The target was profilin from Sauria: MSGWAPYVETLLADGTCQDAAIVGYRDTPAVWAAAPGKTFANITAAEVSALVGKERGPLLVNGLTLGGLRCSVIRDSLLVEGEHSMDLRTKSAAGAPTFNITATITNKTIVLVMGKEGVHGGCVNKKCYEMANHLRRSQY

The starting antibody Fv, numbered sequentially along each chain: VH: QVQLVQSGAEVKKPGASVKVSCKAFGYTFTDHAIHWVRQAPGQGLEWVGWINPGLGITRYAQKFQGRVTMTRDTSISTAYMELSRLRSDDTAVYYCARATEKSLYILESWGQGTMVTVSS VL: DIQMTQSPSSVSASVGDRVTIACQASQYIGKLLNWYQQRPGKAPQLLIYKATNLQSGVPSRFSGSGSGTDFTLTINSLQPEDFATYYCQQYSLLSGTFGGGTKLEIK

Folding the sequences together gives this model.
């Protein structure tokens, strides 16, 4: 999808986040743009389908993966009208840092943002939510 | 060589609308955002908004929300800015500017400007 | 919206002088700031992007510094072609705002 790379750059530009992606989830799920060489670039169609799947219980209990990275679900309102967001945290092996992730869904896209070490989930959520609102106003 | 060529000067009465064009040359039109920036006589630069020509996505400065519409025709590599319900303080030079491929806001190339005069 | 305050509004200087122009954001913008030069009757030209990076073709006498809310454009050893108006532009998530400009005049 031409023209999505600057949206990823915009999400990353202030230096608070380490990864970002714009993902299409309709028809053939795919990453439309992501930070090069980072985790979200490796998101699979199966991972997208799981993320937007109607059965939310297994996600809350077992978590999910994004680009193979295991995540726990902190709050799931992704499919809730008026909210359209989901907060996650990466899982890590002994002593490694964890990072906050927000997913937001629009009519055509999912916006994903992962904070750097120590970046508060509220900061990540606000950034992700603002981008998603912008896209919704443009019918995306 | 990248070039943005804008339409000619316009004189309008209050309450009318104006539509300024910006034709792009020398690059892939759909890969770069186009910004509109205006400058009233003797004043500074004021950001009006941008359009992503590939996707048709727009963003407008709050001041212009509801009065500005940005569109494009990808078949002729041309962006447009239409400003409605004109008033005398809309008198300005209106510039189009091309962002870099990787950034929405780093404005590398600018058109020559279009003078719009609003007077009774 | 984020307010950009640029100072001074004008400055007089001589060829060879060092000039410093300041720009202040009303809230944190990281390094999301560009500088533009506008000569009379011409469109603006990009000088510096992301606070500190010189655009291709810009002379090394121009430098940018700052992060957060306070930013500086410095011109070392002014040349005749540097007499122009200078604008900062912030860009943080989906918005852009210009400073009021600094007119640099020959003394």
């Amino acid at each position: 999808m031409s023209g999505w790379a600057p949206y990823v750059e915009t999400l990353l530009a202030d230096g608070t986040c380490q990864d970002a992606a714009i993902v299409g989830y309709r028809d053939t799920p795919a990453v439309w743009a992501a930070a090069p060489g980072k985790t979200f670039a490796n998101i699979t169609a199966a991972e997208v389908s799981a993320l937007v799947g109607k059965e939310r219980g297994p996600l809350l209990v077992n978590g999910l993966t994004l680009g193979g990275l295991r995540c726990s679900v902190i709050r799931d309102s992704l499919l809730v009208e008026g909210e359209h967001s989901m907060d996650l945290r990466t899982k890590s092996a002994a002593g490694a840092p964890t990072f906050n992730i927000t997913a937001t869904i629009t009519n055509k896209t999912i916006v994903l943002v992962m904070g750097k070490e120590g970046v508060h989930g509220g900061c990540v959520n606000k950034k992700c939510y603002e981008m998603a609102n912008h896209l919704r106003r443009s019918q995306y | 060589q990248v070039q943005l060529v804008q339409s000619g000067a316009e004189v309008k009465k209050p309450g009318a609308s104006v539509k300024v064009s910006c034709k792009a040359f020398g690059y892939t039109f759909t890969d770069h955002a186009i910004h509109w920036v205006r400058q009233a006589p003797g004043q500074g630069l004021e950001w009006v908004g941008w359009i992503n020509p590939g996707l048709g996505i727009t963003r407008y400065a709050q001041k212009f929300q509801g009065r500005v519409t940005m569109t494009r025709d990808t078949s002729i590599s041309t962006a447009y800015m239409e400003l409605s319900r004109l008033r005398s303080d809309d008198t300005a030079v209106y510039y189009c500017a091309r962002a870099t491929e990787k950034s929405l806001y780093i404005l590398e190339s600018w058109g020559q400007g279009t003078m719009v005069t609003v007077s009774s | 919206d984020i307010q950009m305050t640029q100072s001074p509004s004008s400055v007089s200087a001589s060829v060879g002088d060092r000039v410093t122009i300041a720009c202040q954001a009303s809230q944190y913008i990281g390094k999301l700031l560009n500088w533009y030069q506008q000569r009379p009757g011409k469109a603006p030209q990009l000088l510096i992007y992301k606070a500190t990076n010189l655009q291709s073709g810009v002379p090394s006498r121009f430098s940018g510094s700052g992060s957060g809310t306070d930013f500086t454009l410095t011109i070392n050893s002014l040349q005749p072609e540097d007499f122009a108006t200078y604008y900062c532009q912030q860009y943080s998530l989906l918005s852009g705002t210009f400073g009021g400009g600094t007119k640099l005049e020959i003394k």

Every structure and binding effect described here was computed, not measured.

## Heavy-chain 57 and 103

Heavy-chain p.Ile57Val/p.Ser103Gly greatly underperformed the starting design in silico, leaving that design as the template. Ile57 had nestled among profilin's Trp4, Tyr7, Ser138 and Tyr140, while Ser103 only grazed the target. The mutant could not be placed reliably. Valine may have underfilled the aromatic patch, or glycine may have loosened CDR-H3.

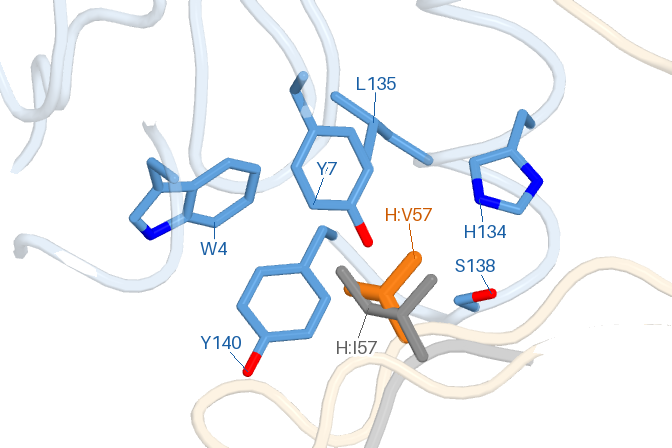
Heavy-chain p.Ile57Val, old side chain gray and new orange, with profilin's Trp4, Tyr7 and Tyr140 in blue. Dashes in these pictures mark polar contacts in a single prediction; the text follows the consensus of the predictions, so the two can differ.

## Heavy-chain 55, light-chain 94

Heavy-chain p.Leu55Tyr with light-chain p.Leu94His gave a far poorer predicted binder, with no dependable pose. Leu55 had covered profilin's Trp4 and Tyr140, and Leu94 its Thr10, Met131 and His134. More polar rings perhaps fitted these largely nonpolar surfaces badly.

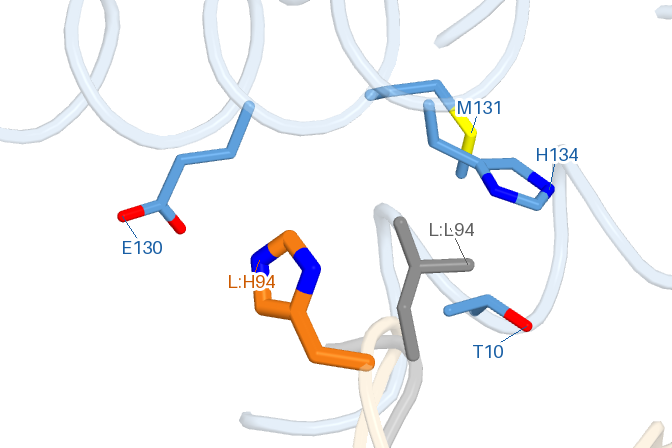
Light-chain p.Leu94His, overlaid on the template's pose, near profilin's Thr10, Met131 and His134.

## Light-chain 32 and 50

Light-chain p.Leu32Lys/p.Lys50Tyr was expected to reduce affinity sharply. Leu32 had rested on profilin's Ala13 and Asp14, and Lys50 had formed a salt bridge with its Glu9, which tyrosine cannot do. No convincing complex emerged to show which loss mattered.

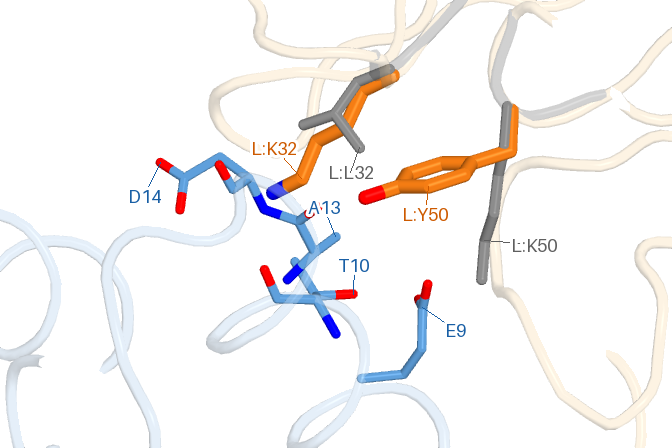
Light-chain p.Leu32Lys/p.Lys50Tyr, overlaid on the template's pose, near profilin's Glu9, Ala13 and Asp14.

## Heavy-chain 55, light-chain 93

Heavy-chain p.Leu55Pro with light-chain p.Leu93Phe outperformed the template in silico and replaced it. Leu93 had merely brushed profilin's Glu130; phenylalanine spread across its Thr10, Leu11, Lys127, Glu130 and Met131, bridging two helices. Pro55 still lay against the target's Trp4 and Tyr140 and added a backbone hydrogen bond to the latter. Heavy-chain Thr30 also gained a bond to profilin's Ser2. Broader packing, a stiffer CDR-H2 or both could explain the gain.

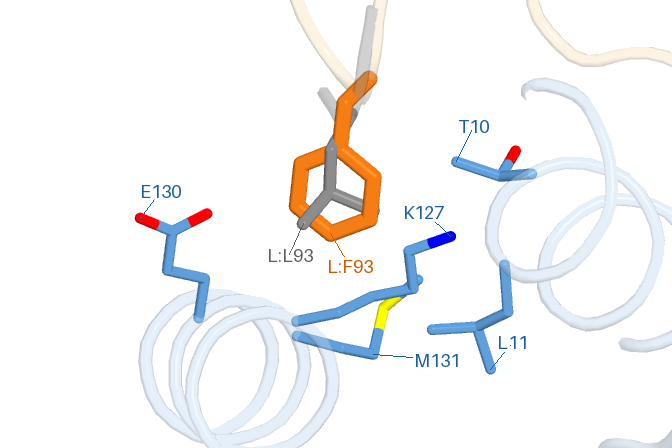
Light-chain p.Leu93Phe with profilin's Thr10, Leu11, Lys127, Glu130 and Met131.

## Heavy-chain 52, light-chain 32

Heavy-chain p.Asn52Gln with light-chain p.Leu32Val left predicted affinity about the same and was not kept. Gln52 retained the hydrogen bond to profilin's Gly3 backbone and added one to its Tyr7, while Val32 still met its Ala13. Lost bonds from heavy-chain Thr30 and Pro55 may have offset the addition.

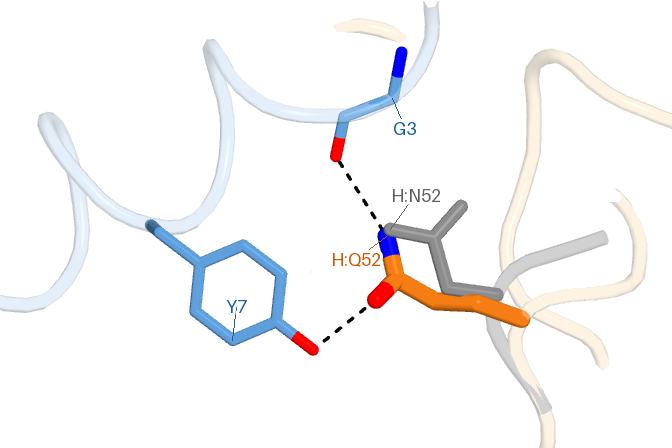
Heavy-chain p.Asn52Gln beside profilin's Gly3 and Tyr7.

## Heavy-chain 55, light-chain 32

Combining heavy-chain p.Pro55Leu with light-chain p.Leu32Asn produced a much poorer predicted binder. Leu55 kept the backbone bond to profilin's Tyr140 but no longer packed against it, and heavy-chain Thr58 lost its bond to the target's Ser138. Asn32 set a polar amide against profilin's Ala13. Either a looser loop or that mismatch could have been responsible.

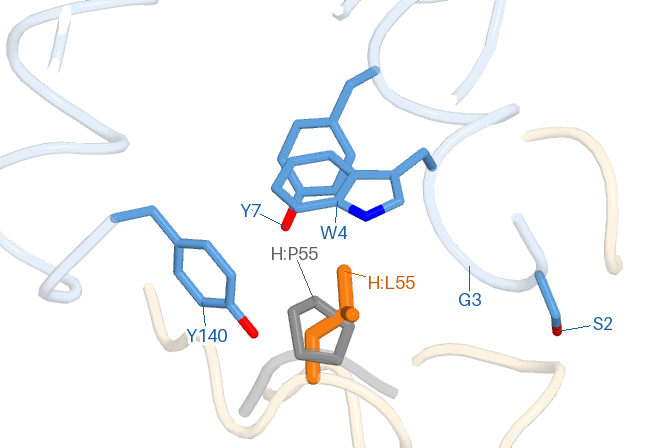
Heavy-chain p.Pro55Leu near profilin's Gly3, Trp4 and Tyr140.

## Heavy-chain 55 and light-chain 93 again

The mutant carrying heavy-chain p.Pro55Gly and light-chain p.Phe93Pro underperformed badly in silico. Gly55 scarcely reached profilin's Tyr140, and Pro93 only skimmed its Thr10. Stripping nonpolar bulk from two patches at once was the likely cause.

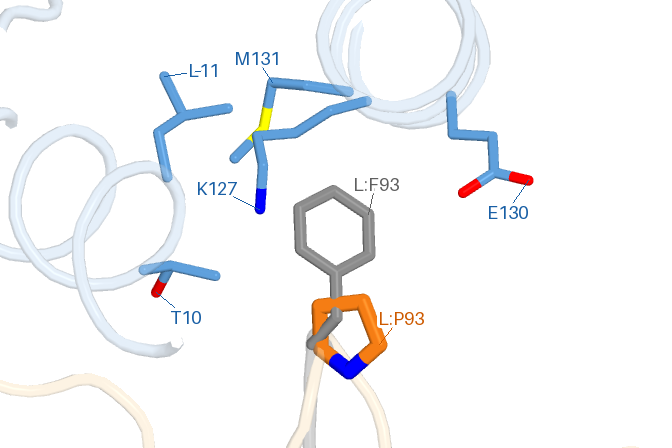
Light-chain p.Phe93Pro with profilin's Thr10, Glu130 and Met131.

## Heavy-chain 55 and 57

A large reduction in affinity was expected from heavy-chain p.Pro55Asp/p.Ile57Leu. Asp55 hydrogen-bonded to profilin's Tyr7 but left its Trp4. Leu57 traded the target's His134 for Leu135, and heavy-chain Thr58 lost its backbone bond. Partly burying a carboxylate among aromatic rings may have been costly, as may leucine's different branching.

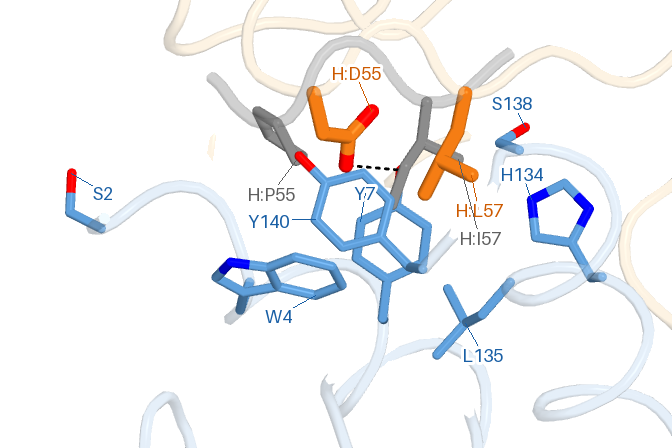
Heavy-chain p.Pro55Asp/p.Ile57Leu among profilin's Trp4, Tyr7, Leu135 and Tyr140.

## Heavy-chain 55 and 104

Heavy-chain p.Pro55His/p.Leu104Phe roughly matched the template in silico and was not carried forward. His55 preserved packing against profilin's Trp4 and Tyr140 and hydrogen-bonded to both, and to its Ser2 backbone. Phe104 reached the target's Tyr7 as well as Pro6. The richer contacts brought no clear predicted benefit.

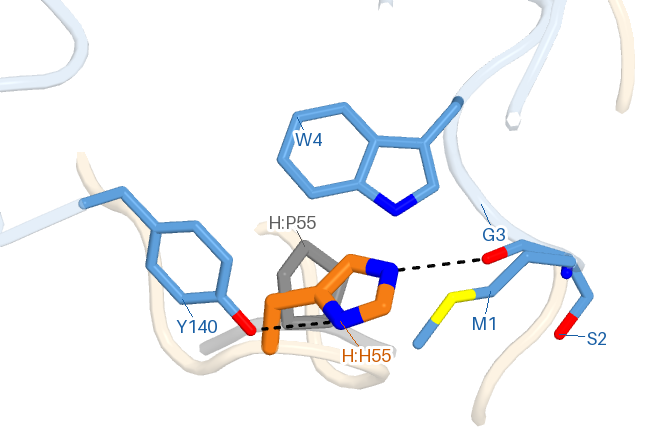
Heavy-chain p.Pro55His beside profilin's Ser2, Trp4 and Tyr140.

## Heavy-chain 101 and 105

Heavy-chain p.Glu101Lys/p.Tyr105Leu yielded a better predicted binder, which became the template. Position 101 remained at the fringe, near profilin's Pro6, and position 105 made no lasting target contact before or after. Elsewhere, heavy-chain Arg59 gained a hydrogen bond to profilin's His134, while light-chain Phe93 let go of its Leu11 and Lys127. These contacts did not readily explain the gain; altered charge or CDR-H3 shape might.

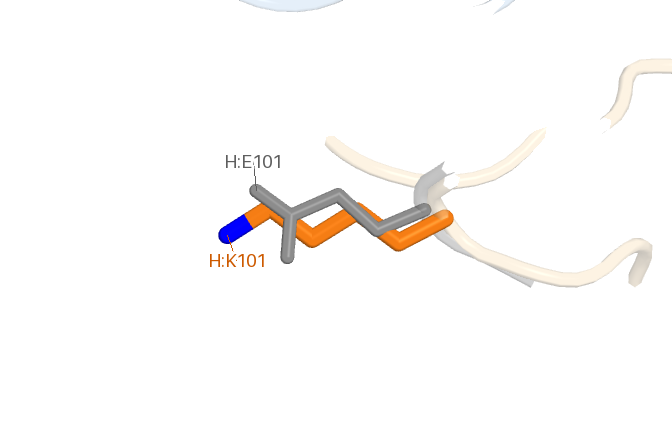
Heavy-chain p.Glu101Lys, with no profilin residue near enough to draw.

## Heavy-chain 52, light-chain 92

Heavy-chain p.Asn52Phe with light-chain p.Ser92Tyr was expected to enhance affinity, and both edits joined the template. Phe52 exchanged a hydrogen bond to profilin's Gly3 backbone for packing across its Gly3, Pro6 and Tyr7. Unlike serine, Tyr92 reached the target's Asp14, leaning on it and hydrogen-bonding to it. Together the rings apparently outweighed lost contacts from heavy-chain Trp50 and Pro55.

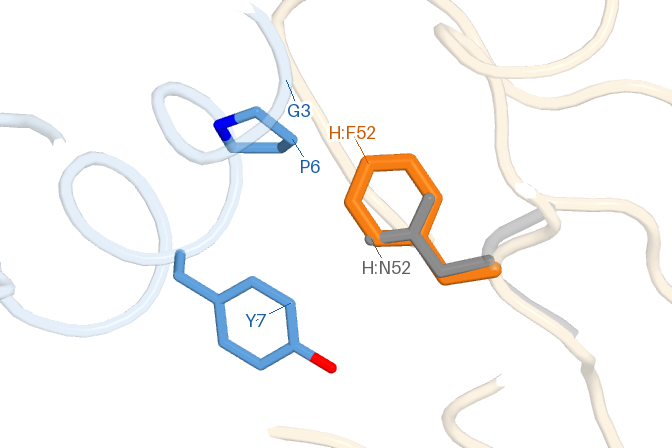
Heavy-chain p.Asn52Phe with profilin's Gly3, Pro6 and Tyr7.

## Heavy-chain 52, light-chain 93

With heavy-chain p.Phe52Gln and light-chain p.Phe93Gly, the mutant underperformed by a wide margin in silico. Gln52 restored the bond to profilin's Gly3 but packed only against its Tyr7. Gly93 abandoned the target's Glu130 and Met131 and hardly met Thr10. The recovered hydrogen bonding seemingly could not replace two aromatic faces.

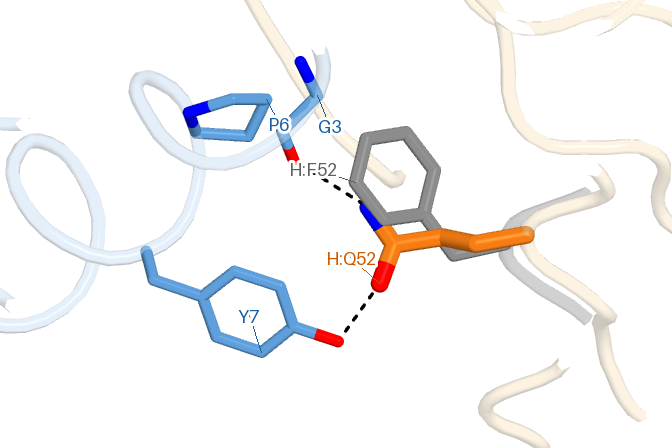
Heavy-chain p.Phe52Gln near profilin's Gly3, Pro6 and Tyr7.

## Heavy-chain 59 and 102

Heavy-chain p.Arg59Thr/p.Lys102Phe made a comparable predicted binder, and the template stood. Thr59 kept the hydrogen bond to profilin's His134 and removed a positive charge near its Arg137. Reduced packing, both here and at light-chain Leu94, may have cancelled that relief. Position 102 stayed peripheral.

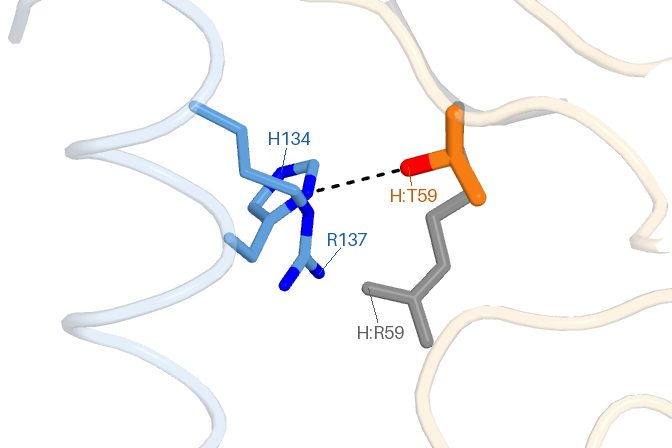
Heavy-chain p.Arg59Thr beside profilin's His134 and Arg137.

## Heavy-chain 52 and 59

Heavy-chain p.Phe52Pro/p.Arg59Lys was expected to reduce affinity substantially. Pro52 held only profilin's Tyr7, and Lys59 all but lost its contact with the target's His134. Hydrogen bonds from heavy-chain Thr58 and light-chain Tyr92 also vanished, suggesting a disturbance beyond the edited sites.

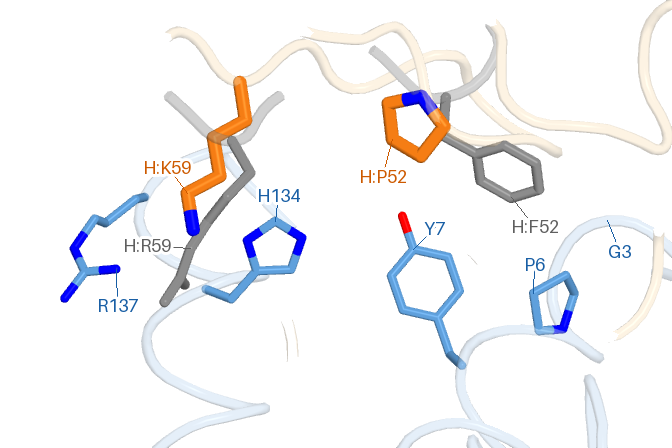
Heavy-chain p.Phe52Pro/p.Arg59Lys with profilin's Pro6, Tyr7, His134 and Arg137.

## Heavy-chain 103, light-chain 93

Heavy-chain p.Ser103Tyr with light-chain p.Phe93Asp underperformed severely in silico and gave no trustworthy pose. Phe93 had covered profilin's Thr10, Glu130 and Met131, where aspartate would offer less surface and face a like charge. Tyrosine might also have crowded the spot where Ser103 grazed the target's Pro6.

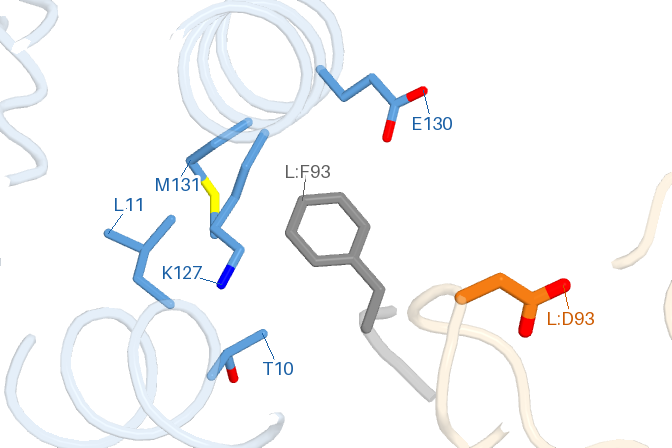
Light-chain p.Phe93Asp, overlaid on the template's pose, near profilin's Thr10, Glu130 and Met131.

## Light-chain 92 and 94

Light-chain p.Tyr92Ile/p.Leu94Arg was a far poorer predicted binder, and its placement was uncertain. Isoleucine could not reproduce tyrosine's hydrogen bond to profilin's Asp14, and arginine's charge probably suited the target's Thr10, Met131 and His134 less well than leucine had.

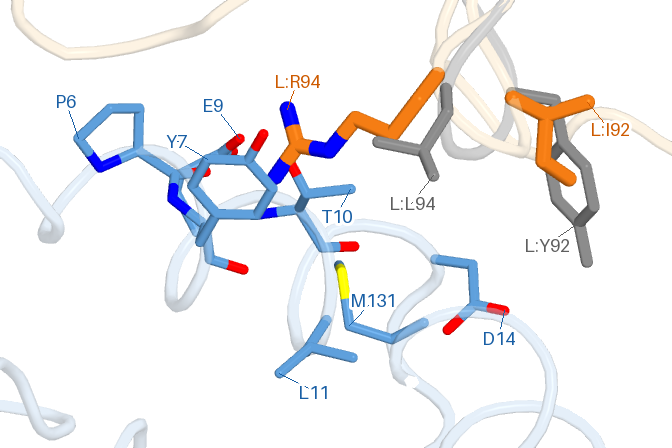
Light-chain p.Tyr92Ile/p.Leu94Arg, overlaid on the template's pose, near profilin's Thr10, Asp14 and Met131.

## The final template

The best design carried heavy-chain p.Asn52Phe/p.Leu55Pro/p.Glu101Lys/p.Tyr105Leu and light-chain p.Ser92Tyr/p.Leu93Phe. It far outperformed the starting design in silico, with a confidently modelled interface.

Its sequence: VH: QVQLVQSGAEVKKPGASVKVSCKAFGYTFTDHAIHWVRQAPGQGLEWVGWIFPGPGITRYAQKFQGRVTMTRDTSISTAYMELSRLRSDDTAVYYCARATKKSLLILESWGQGTMVTVSS VL: DIQMTQSPSSVSASVGDRVTIACQASQYIGKLLNWYQQRPGKAPQLLIYKATNLQSGVPSRFSGSGSGTDFTLTINSLQPEDFATYYCQQYYFLSGTFGGGTKLEIK

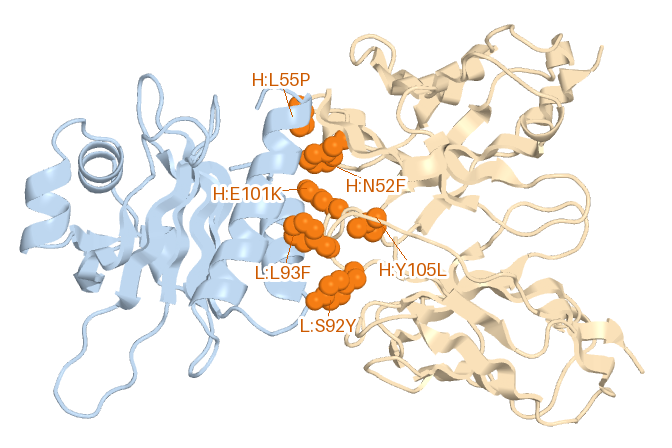
The final complex, profilin pale blue and the antibody pale orange, with side chains changed from the start as orange spheres.

The predictions favored broad, mostly nonpolar packing across profilin's N- and C-terminal helices, though edits always came in pairs, so each position's preference remains an inference. In the heavy chain, that meant an aromatic ring at 52 over the target's Gly3, Pro6 and Tyr7, proline or perhaps histidine at 55 against its Trp4 and Tyr140, and isoleucine at 57 among the same aromatics. Arginine or threonine at 59 supplied a hydrogen bond to profilin's His134. Lys101 and Leu105 in CDR-H3 were favored together despite making little contact.

In the light chain, the predictions favored tyrosine at 92 reaching profilin's Asp14, with phenylalanine at 93 and leucine at 94 covering its Thr10 and Met131. They disfavored mutants that shrank light-chain 93, put polar or charged residues at light-chain 32, 93 or 94, replaced light-chain Lys50 or heavy-chain Ile57, or placed glycine or aspartate at heavy-chain 55. Extra hydrogen bonds alone were a poor guide to predicted affinity.